User: A tryptophan on a helix marks this site on a VOC domain-containing protein from Actinomycetes. How does the minibinder meet it?

Target: MHSSLHPKLLVSDADAAITYYTRALDAVVDLRVADDDGSVTHAELSIGTATFALAHSVPEWGWRDPESIGGSPVLIMLTVPDPGATAAQMVRHGGELVIPVENRPYGRRQGRVRDPFGHLWVLGGEPR

Starting binder: RFFEFTPDSLKEFLEREAAEYGSEFAREALKLLAQVVDPDSPLTPEQKEDAHVAIALRAYEIILARQ

This is the structural model for those sequences.
Amino acid sequence: MHSSLHPKLLVSDADAAITYYTRALDAVVDLRVADDDGSVTHAELSIGTATFALAHSVPEWGWRDPESIGGSPVLIMLTVPDPGATAAQMVRHGGELVIPVENRPYGRRQGRVRDPFGHLWVLGGEPR
Amino acid sequence: RFFEFTPDSLKEFLEREAAEYGSEFAREALKLLAQVVDPDSPLTPEQKEDAHVAIALRAYEIILARQ
């Protein structure tokens, strides 16, 4: 038995989010679960070996996306080889740099980007 | 490329699994999937989505294990 953790990100537009993450984070869509009308109910994405899911918000189930609440209750830590390059790529595709990528006193190179759907990504890696 | 499952394509996969491998998972999943697509089912819409996704994720794992 091993533990794993795979967040399911709620977004205002699941196909737009898939497009953003594939372009901005070089994500690969592994599985798309759709209704008969083709709308996405669940998607599985990979960034290298890291995985996460996403789905359209459903406010009546308490599934609220960050845009609808004016913020995010979570920060997502993503460790990548070059967090500066990743942050720049996210911004080029519509993200907002919140905290510049810099070497931090706790021994990590780190910055923060808000994506177009309001999710907060803490991008980290080795100091340079 | 990615795998895609709709209720119909998932049902087809499960039917093949049950027929070809005698899969107990596939037989039980088909019963649950029948409730997912039945508008008169006692399952709530959230329960239907949860079941659909769970079956699809397990089906995907089976496909990967056989590659």

Expert: The binder's third helix lies against that tryptophan, W61, and across the target's strands. The binder's own strand pairs with the backbone of target D30, R32 and A34. All structures here, and all verdicts on binding, are computed rather than measured. Each step mutates the baseline, meaning the best binder so far.

User: What does V53S do?

Expert: Binder V53, in the third helix, rests against target H42. The calculation disfavors the mutation and gives no reliable binding pose. Serine probably offers too little nonpolar surface to cover the histidine.

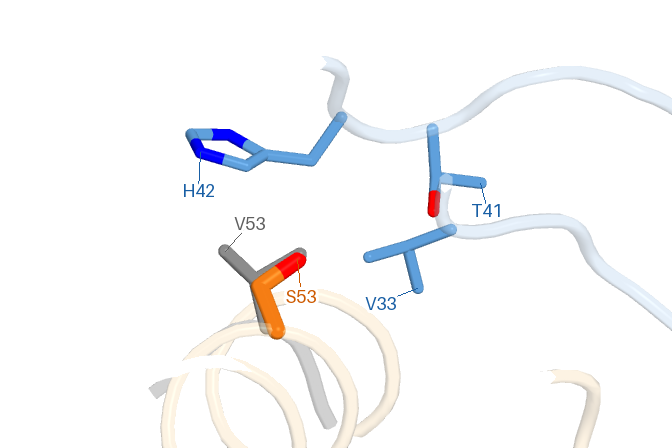
V53S beside target V33, T41 and H42, with the old side chain gray, the new one orange and target residues blue. Here and below, any dashes link polar atoms that lie close in one sampled model; the description keeps to bonds found in a majority of the models.

User: And F3V/E46Q?

Expert: Binder F3 pairs with the backbone of target D30 and R32, while E46, in the third helix, touches target W61. This step is strongly favored and becomes the baseline. V3 keeps the pairing and adds packing against target L31, Q46 stays on W61, and binder F2 loses contact with target D30. Valine's preference for strands may help, as may removing a charge beside the tryptophan, but their effects cannot be separated.

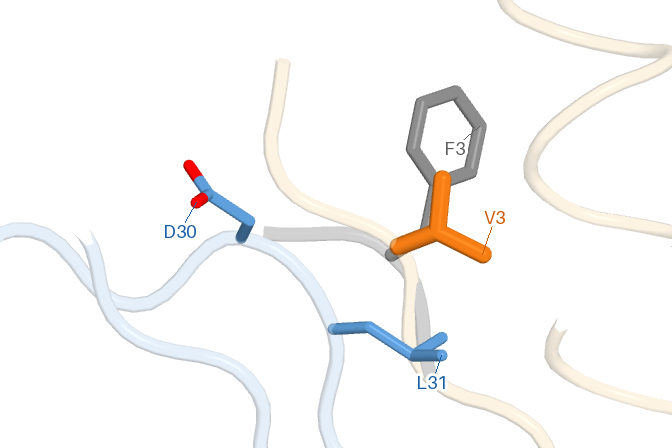
F3V with target D30 and L31.

User: What about F2W/V3Y/Q46V?

Expert: Binder F2, in the loop before the strand, lies against target V29 and R32; V3 and Q46 sit as just described. The calculation strongly disfavors the combination. W2 additionally reaches target D30 and V46 still meets W61, but Y3 loses both the L31 packing and the backbone bond to D30. A loosened strand could explain the cost.

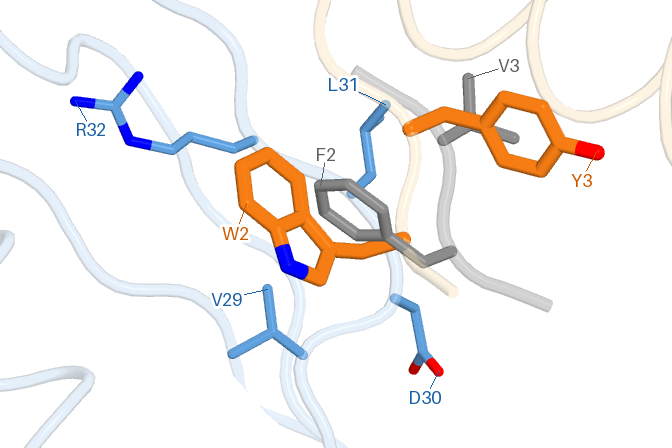
F2W/V3Y with target V29, D30, L31 and R32.

User: How does V3Q/V53H fare?

Expert: These binder valines cover target L31 and H42, respectively. Replacing both is heavily disfavored, and the binder can no longer be placed with confidence. Larger, more polar side chains may fit these spots poorly.

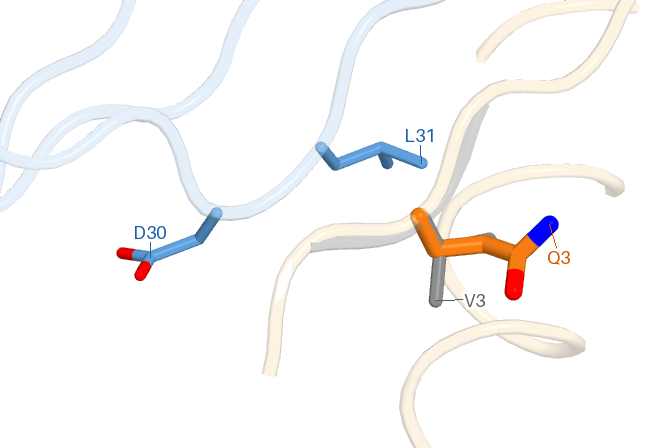
V3Q with target D30 and L31.

User: What happens with F5M/T6I/Y60S?

Expert: In the binder's strand, F5 touches target L31 and pairs with R32 and A34, while T6 grazes A34. Binder Y60, in the third helix, covers target D30 and L31 and hydrogen-bonds to the D30 backbone. The step is disfavored by a wide margin, with no dependable pose. Losing both aromatic rings around L31 is a plausible cause.

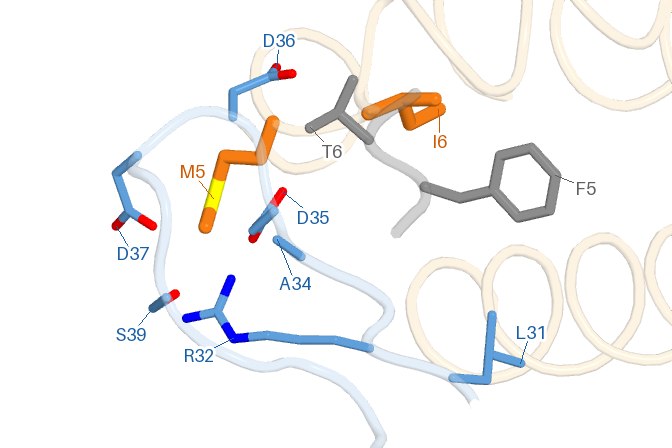
F5M/T6I laid onto the earlier design's pose, with target L31, R32, A34 and D36 among the residues drawn.

User: And P7I/E49H/L57E?

Expert: Binder P7, in the first helix, contacts target D35 and D36. In the third helix, E49 meets target T41 and W61, and L57 meets target L31 and E44. The calculation favors this set, making it the baseline. H49 hydrogen-bonds to target K8 and nestles against T41, W61 and W63. I7 only brushes target A34 and D36, and E57 sits against the like-charged E44. The histidine's gains may outweigh those apparent drawbacks, though this step does not isolate them.

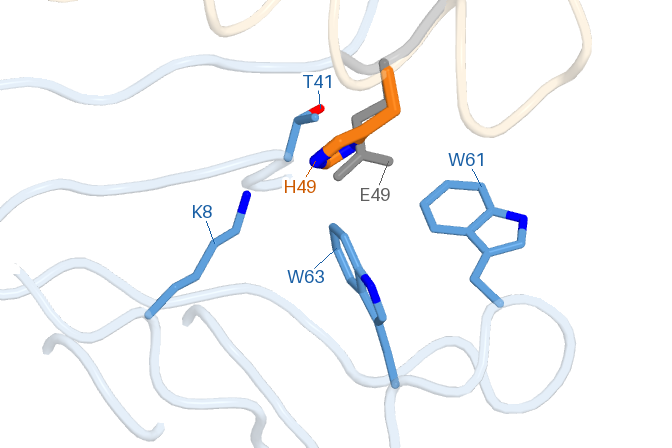
E49H with target K8, T41, W61 and W63.

User: What comes of F2K/V3H/H49W?

Expert: Binder F2 and V3 hold the target stretch from V29 to R32, and H49 bonds to target K8 beside the tryptophans. The result is strongly disfavored. K2 finds no lasting partner, and H3 keeps only its pairing with target R32. W49 extends to target H56 and V58 but loses the K8 bond, while binder I7 settles against D36. The extra packing apparently cannot repay the losses.

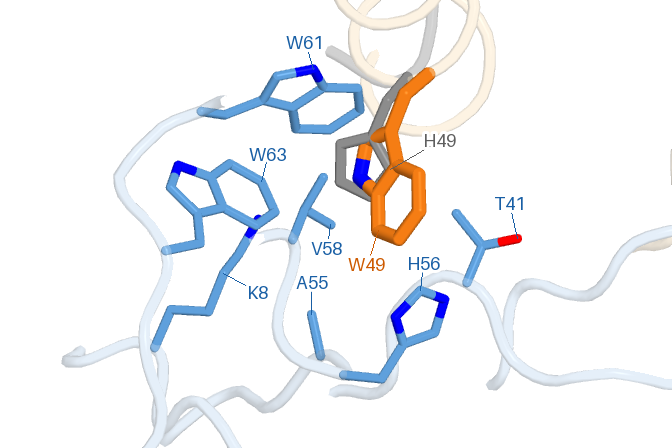
H49W with target K8, T41, A55, H56, V58, W61 and W63.

User: How about F5I/H49L/V53H?

Expert: Binder F5 lies along the target strand by L31, H49 reaches target K8, and V53 covers H42. The calculation strongly disfavors these mutations and yields no trustworthy pose. Leucine cannot make the histidine's hydrogen bond, and H53 may crowd its target neighbor, but the blame cannot be divided.

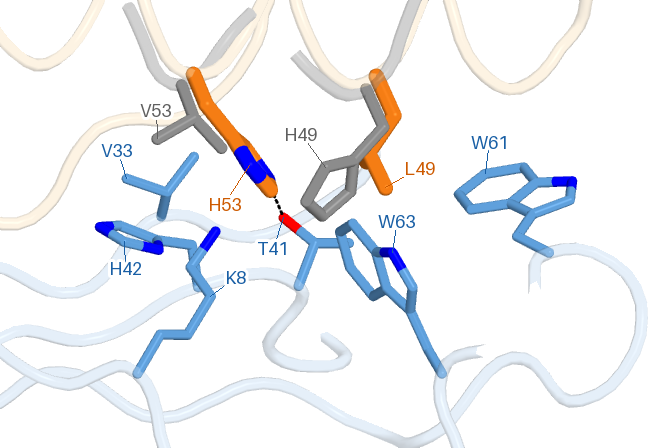
H49L/V53H with target K8, V33, T41, H42, W61 and W63.

User: What does Q46V/H49Q give?

Expert: Both binder residues touch target W61, with H49 also contacting K8, T41 and W63. This pair is sharply disfavored. The packing partners remain, and binder P45 now touches W61 too, but the K8 hydrogen bond disappears. That suggests the bond matters, although V46 may carry its own cost.

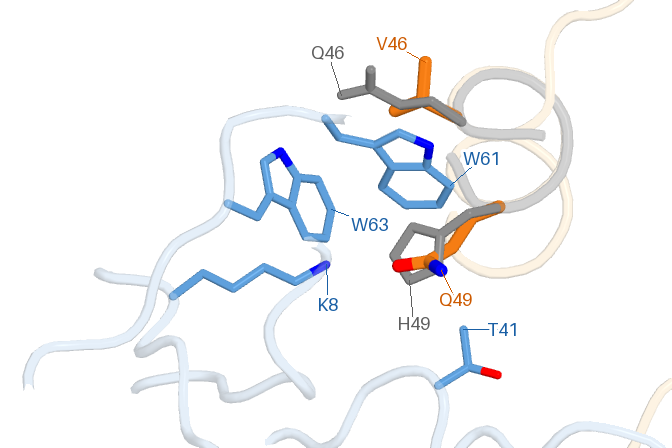
Q46V/H49Q with target K8, T41, W61 and W63.

User: And E4D/Q46M/Y60L?

Expert: Binder E4, in the strand, forms a salt bridge with target R32; Q46 rests on W61, and Y60 on D30 and L31. The calculation disfavors this step by a large margin. D4 preserves the bridge and M46 the tryptophan contact, whereas L60 retains only L31. Reduced coverage of target D30 is the visible loss and perhaps part of the reason.

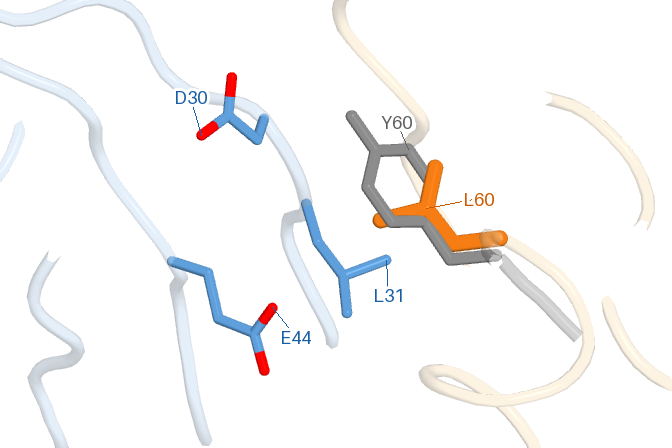
Y60L with target D30, L31 and E44.

User: Where does F5H/E57D land?

Expert: The binder's F5 ring touches target L31, and E57 leans on target E44. The pair is strongly disfavored. H5 maintains the backbone pairing but leaves L31, while D57 stays near E44 without packing against it. The shorter acid may keep the repulsion and lose the compensating contact.

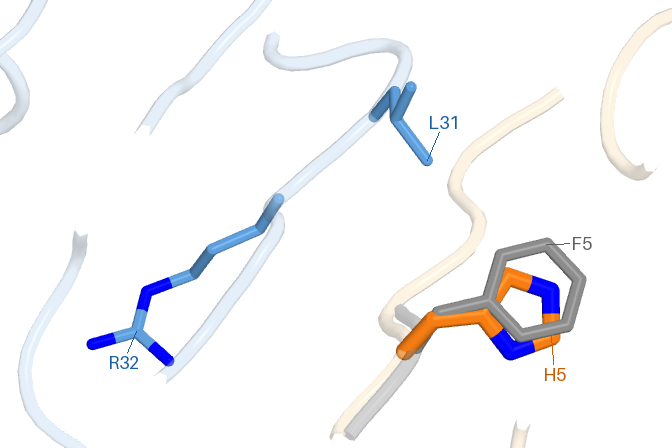
F5H with target L31 and R32.

User: What about D8T alone?

Expert: Binder D8, in the first helix, has no stable contact in the baseline, though in the starting design it lies near target D36. The mutation is favored by the calculation and joins the baseline. T8 hydrogen-bonds to D36 through both backbone and side chain, and binder T6 gains a bond to it too. Swapping a negative charge for a hydroxyl probably lets this segment close around the aspartate.

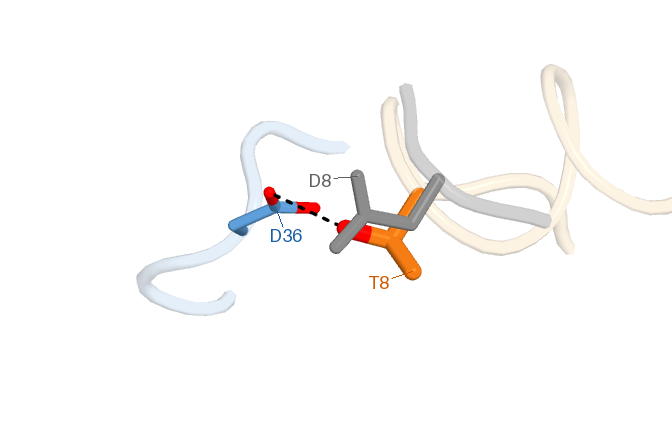
D8T with target D36.

User: And F5L?

Expert: In this baseline, binder F5 engages target R32 and A34 through its backbone alone. The calculation is essentially indifferent, so F5 stays. L5 makes the same bonds, suggesting that another sizable nonpolar side chain can stand in for the ring.

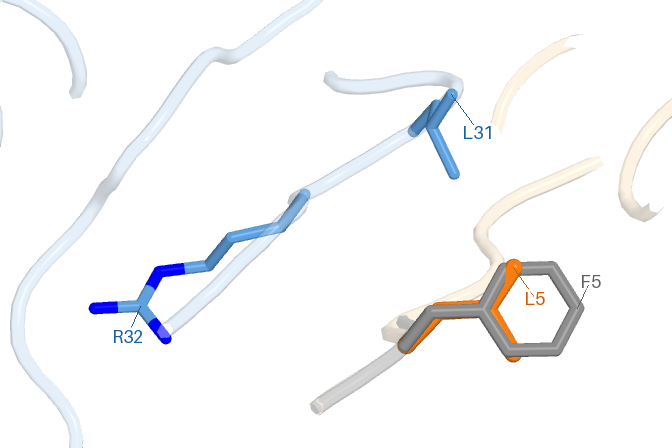
F5L with target L31 and R32.

User: How does Q46E/E57L compare?

Expert: Binder Q46 touches target W61 and E57 touches target E44; both mutations restore starting residues. The reversal is disfavored. E46 still meets W61, and L57 packs against L31 and E44 with no charge clash, so the contacts do not explain the result. A charge beside the tryptophan is one possible cost.

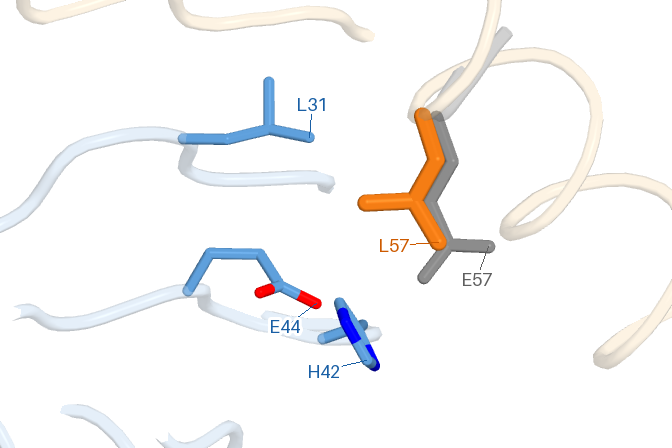
E57L with target L31, H42 and E44.

User: What does F5P do?

Expert: Binder F5 pairs with the backbone of target R32 and A34. Proline here is disfavored by the calculation. It touches target L31 and keeps the A34 bond but loses the one to R32, as expected of a residue without an amide hydrogen. The disruption seems to spread: binder V3 loses its bond to target D30, and F2 lets go of V29 and R32.

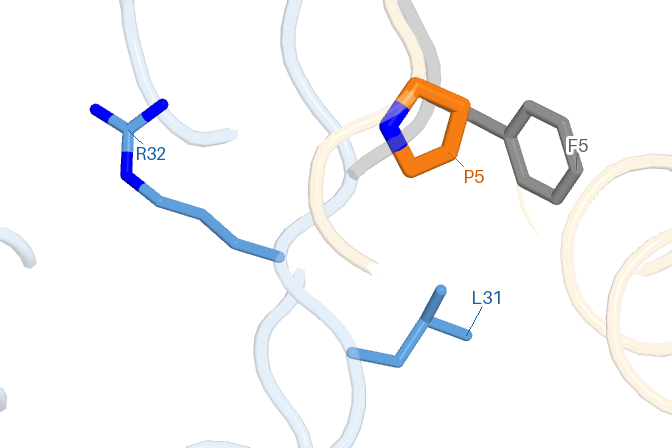
F5P with target L31 and R32.

User: And E57W?

Expert: Binder E57 lies against target E44, acid beside acid. The calculation disfavors the mutation. W57 removes that clash and packs against both L31 and E44 of the target, so again the contacts offer no explanation.

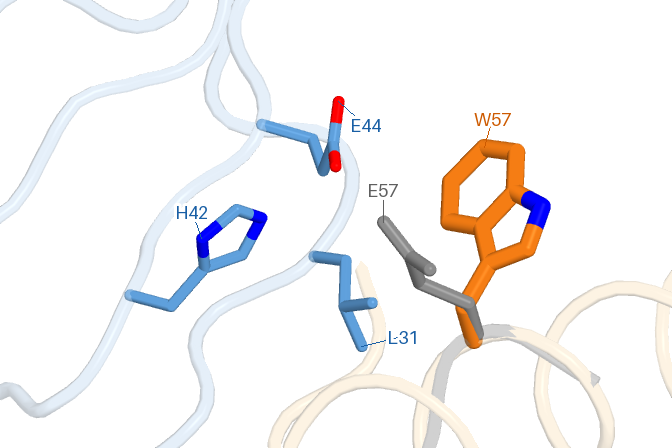
E57W with target L31, H42 and E44.

User: Which design ranks highest, and what does this target want from a binder?

Expert: The best carries F3V/P7I/D8T/E46Q/E49H/L57E. It is strongly favored over the start, and its interface is predicted with confidence.

Its sequence: RFVEFTITSLKEFLEREAAEYGSEFAREALKLLAQVVDPDSPLTPQQKHDAHVAIAERAYEIILARQ

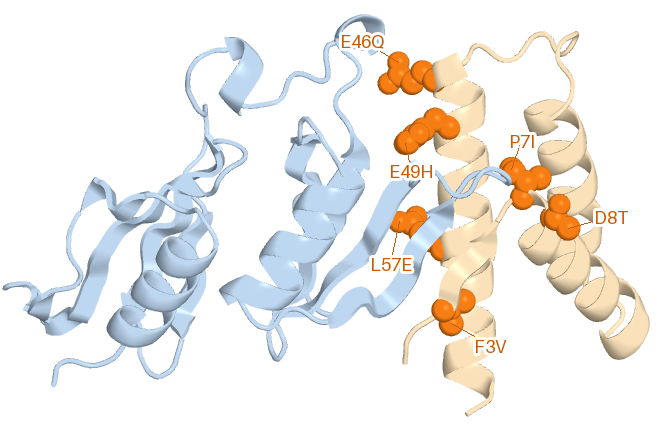
The whole final complex, with the target pale blue, the binder pale orange and side chains that differ from the start as orange spheres.

The predictions favor an unbroken binder strand paired with target D30, R32 and A34. Valine suits binder position 3, where it covers target L31, with F2 packing alongside and an acid at 4 facing target R32. Position 5 accepts phenylalanine or leucine, while proline is disfavored. Just beyond, threonines at 6 and 8 and the backbone of 7 and 8 supply hydrogen bonds to target D36, and threonine is preferred to aspartate at 8.

On the binder's third helix, the predictions favor neutral glutamine at 46 against target W61, histidine at 49 bonding to target K8 beside the tryptophans, and compact, nonpolar valine at 53 over target H42. Tyrosine at 60 spans target D30 and L31, while binder H52 and A56, never varied, cover target V33. The preferences at 2, 3, 46, 49 and 60 rest on combined mutations and are less certain.

The calculations argue against disturbing the strand pairing, placing polar residues at 53 or giving up the K8 bond for bulk. At binder position 57, glutamate is preferred to tryptophan despite the neighboring target acid, so more contact does not by itself mean better predicted binding.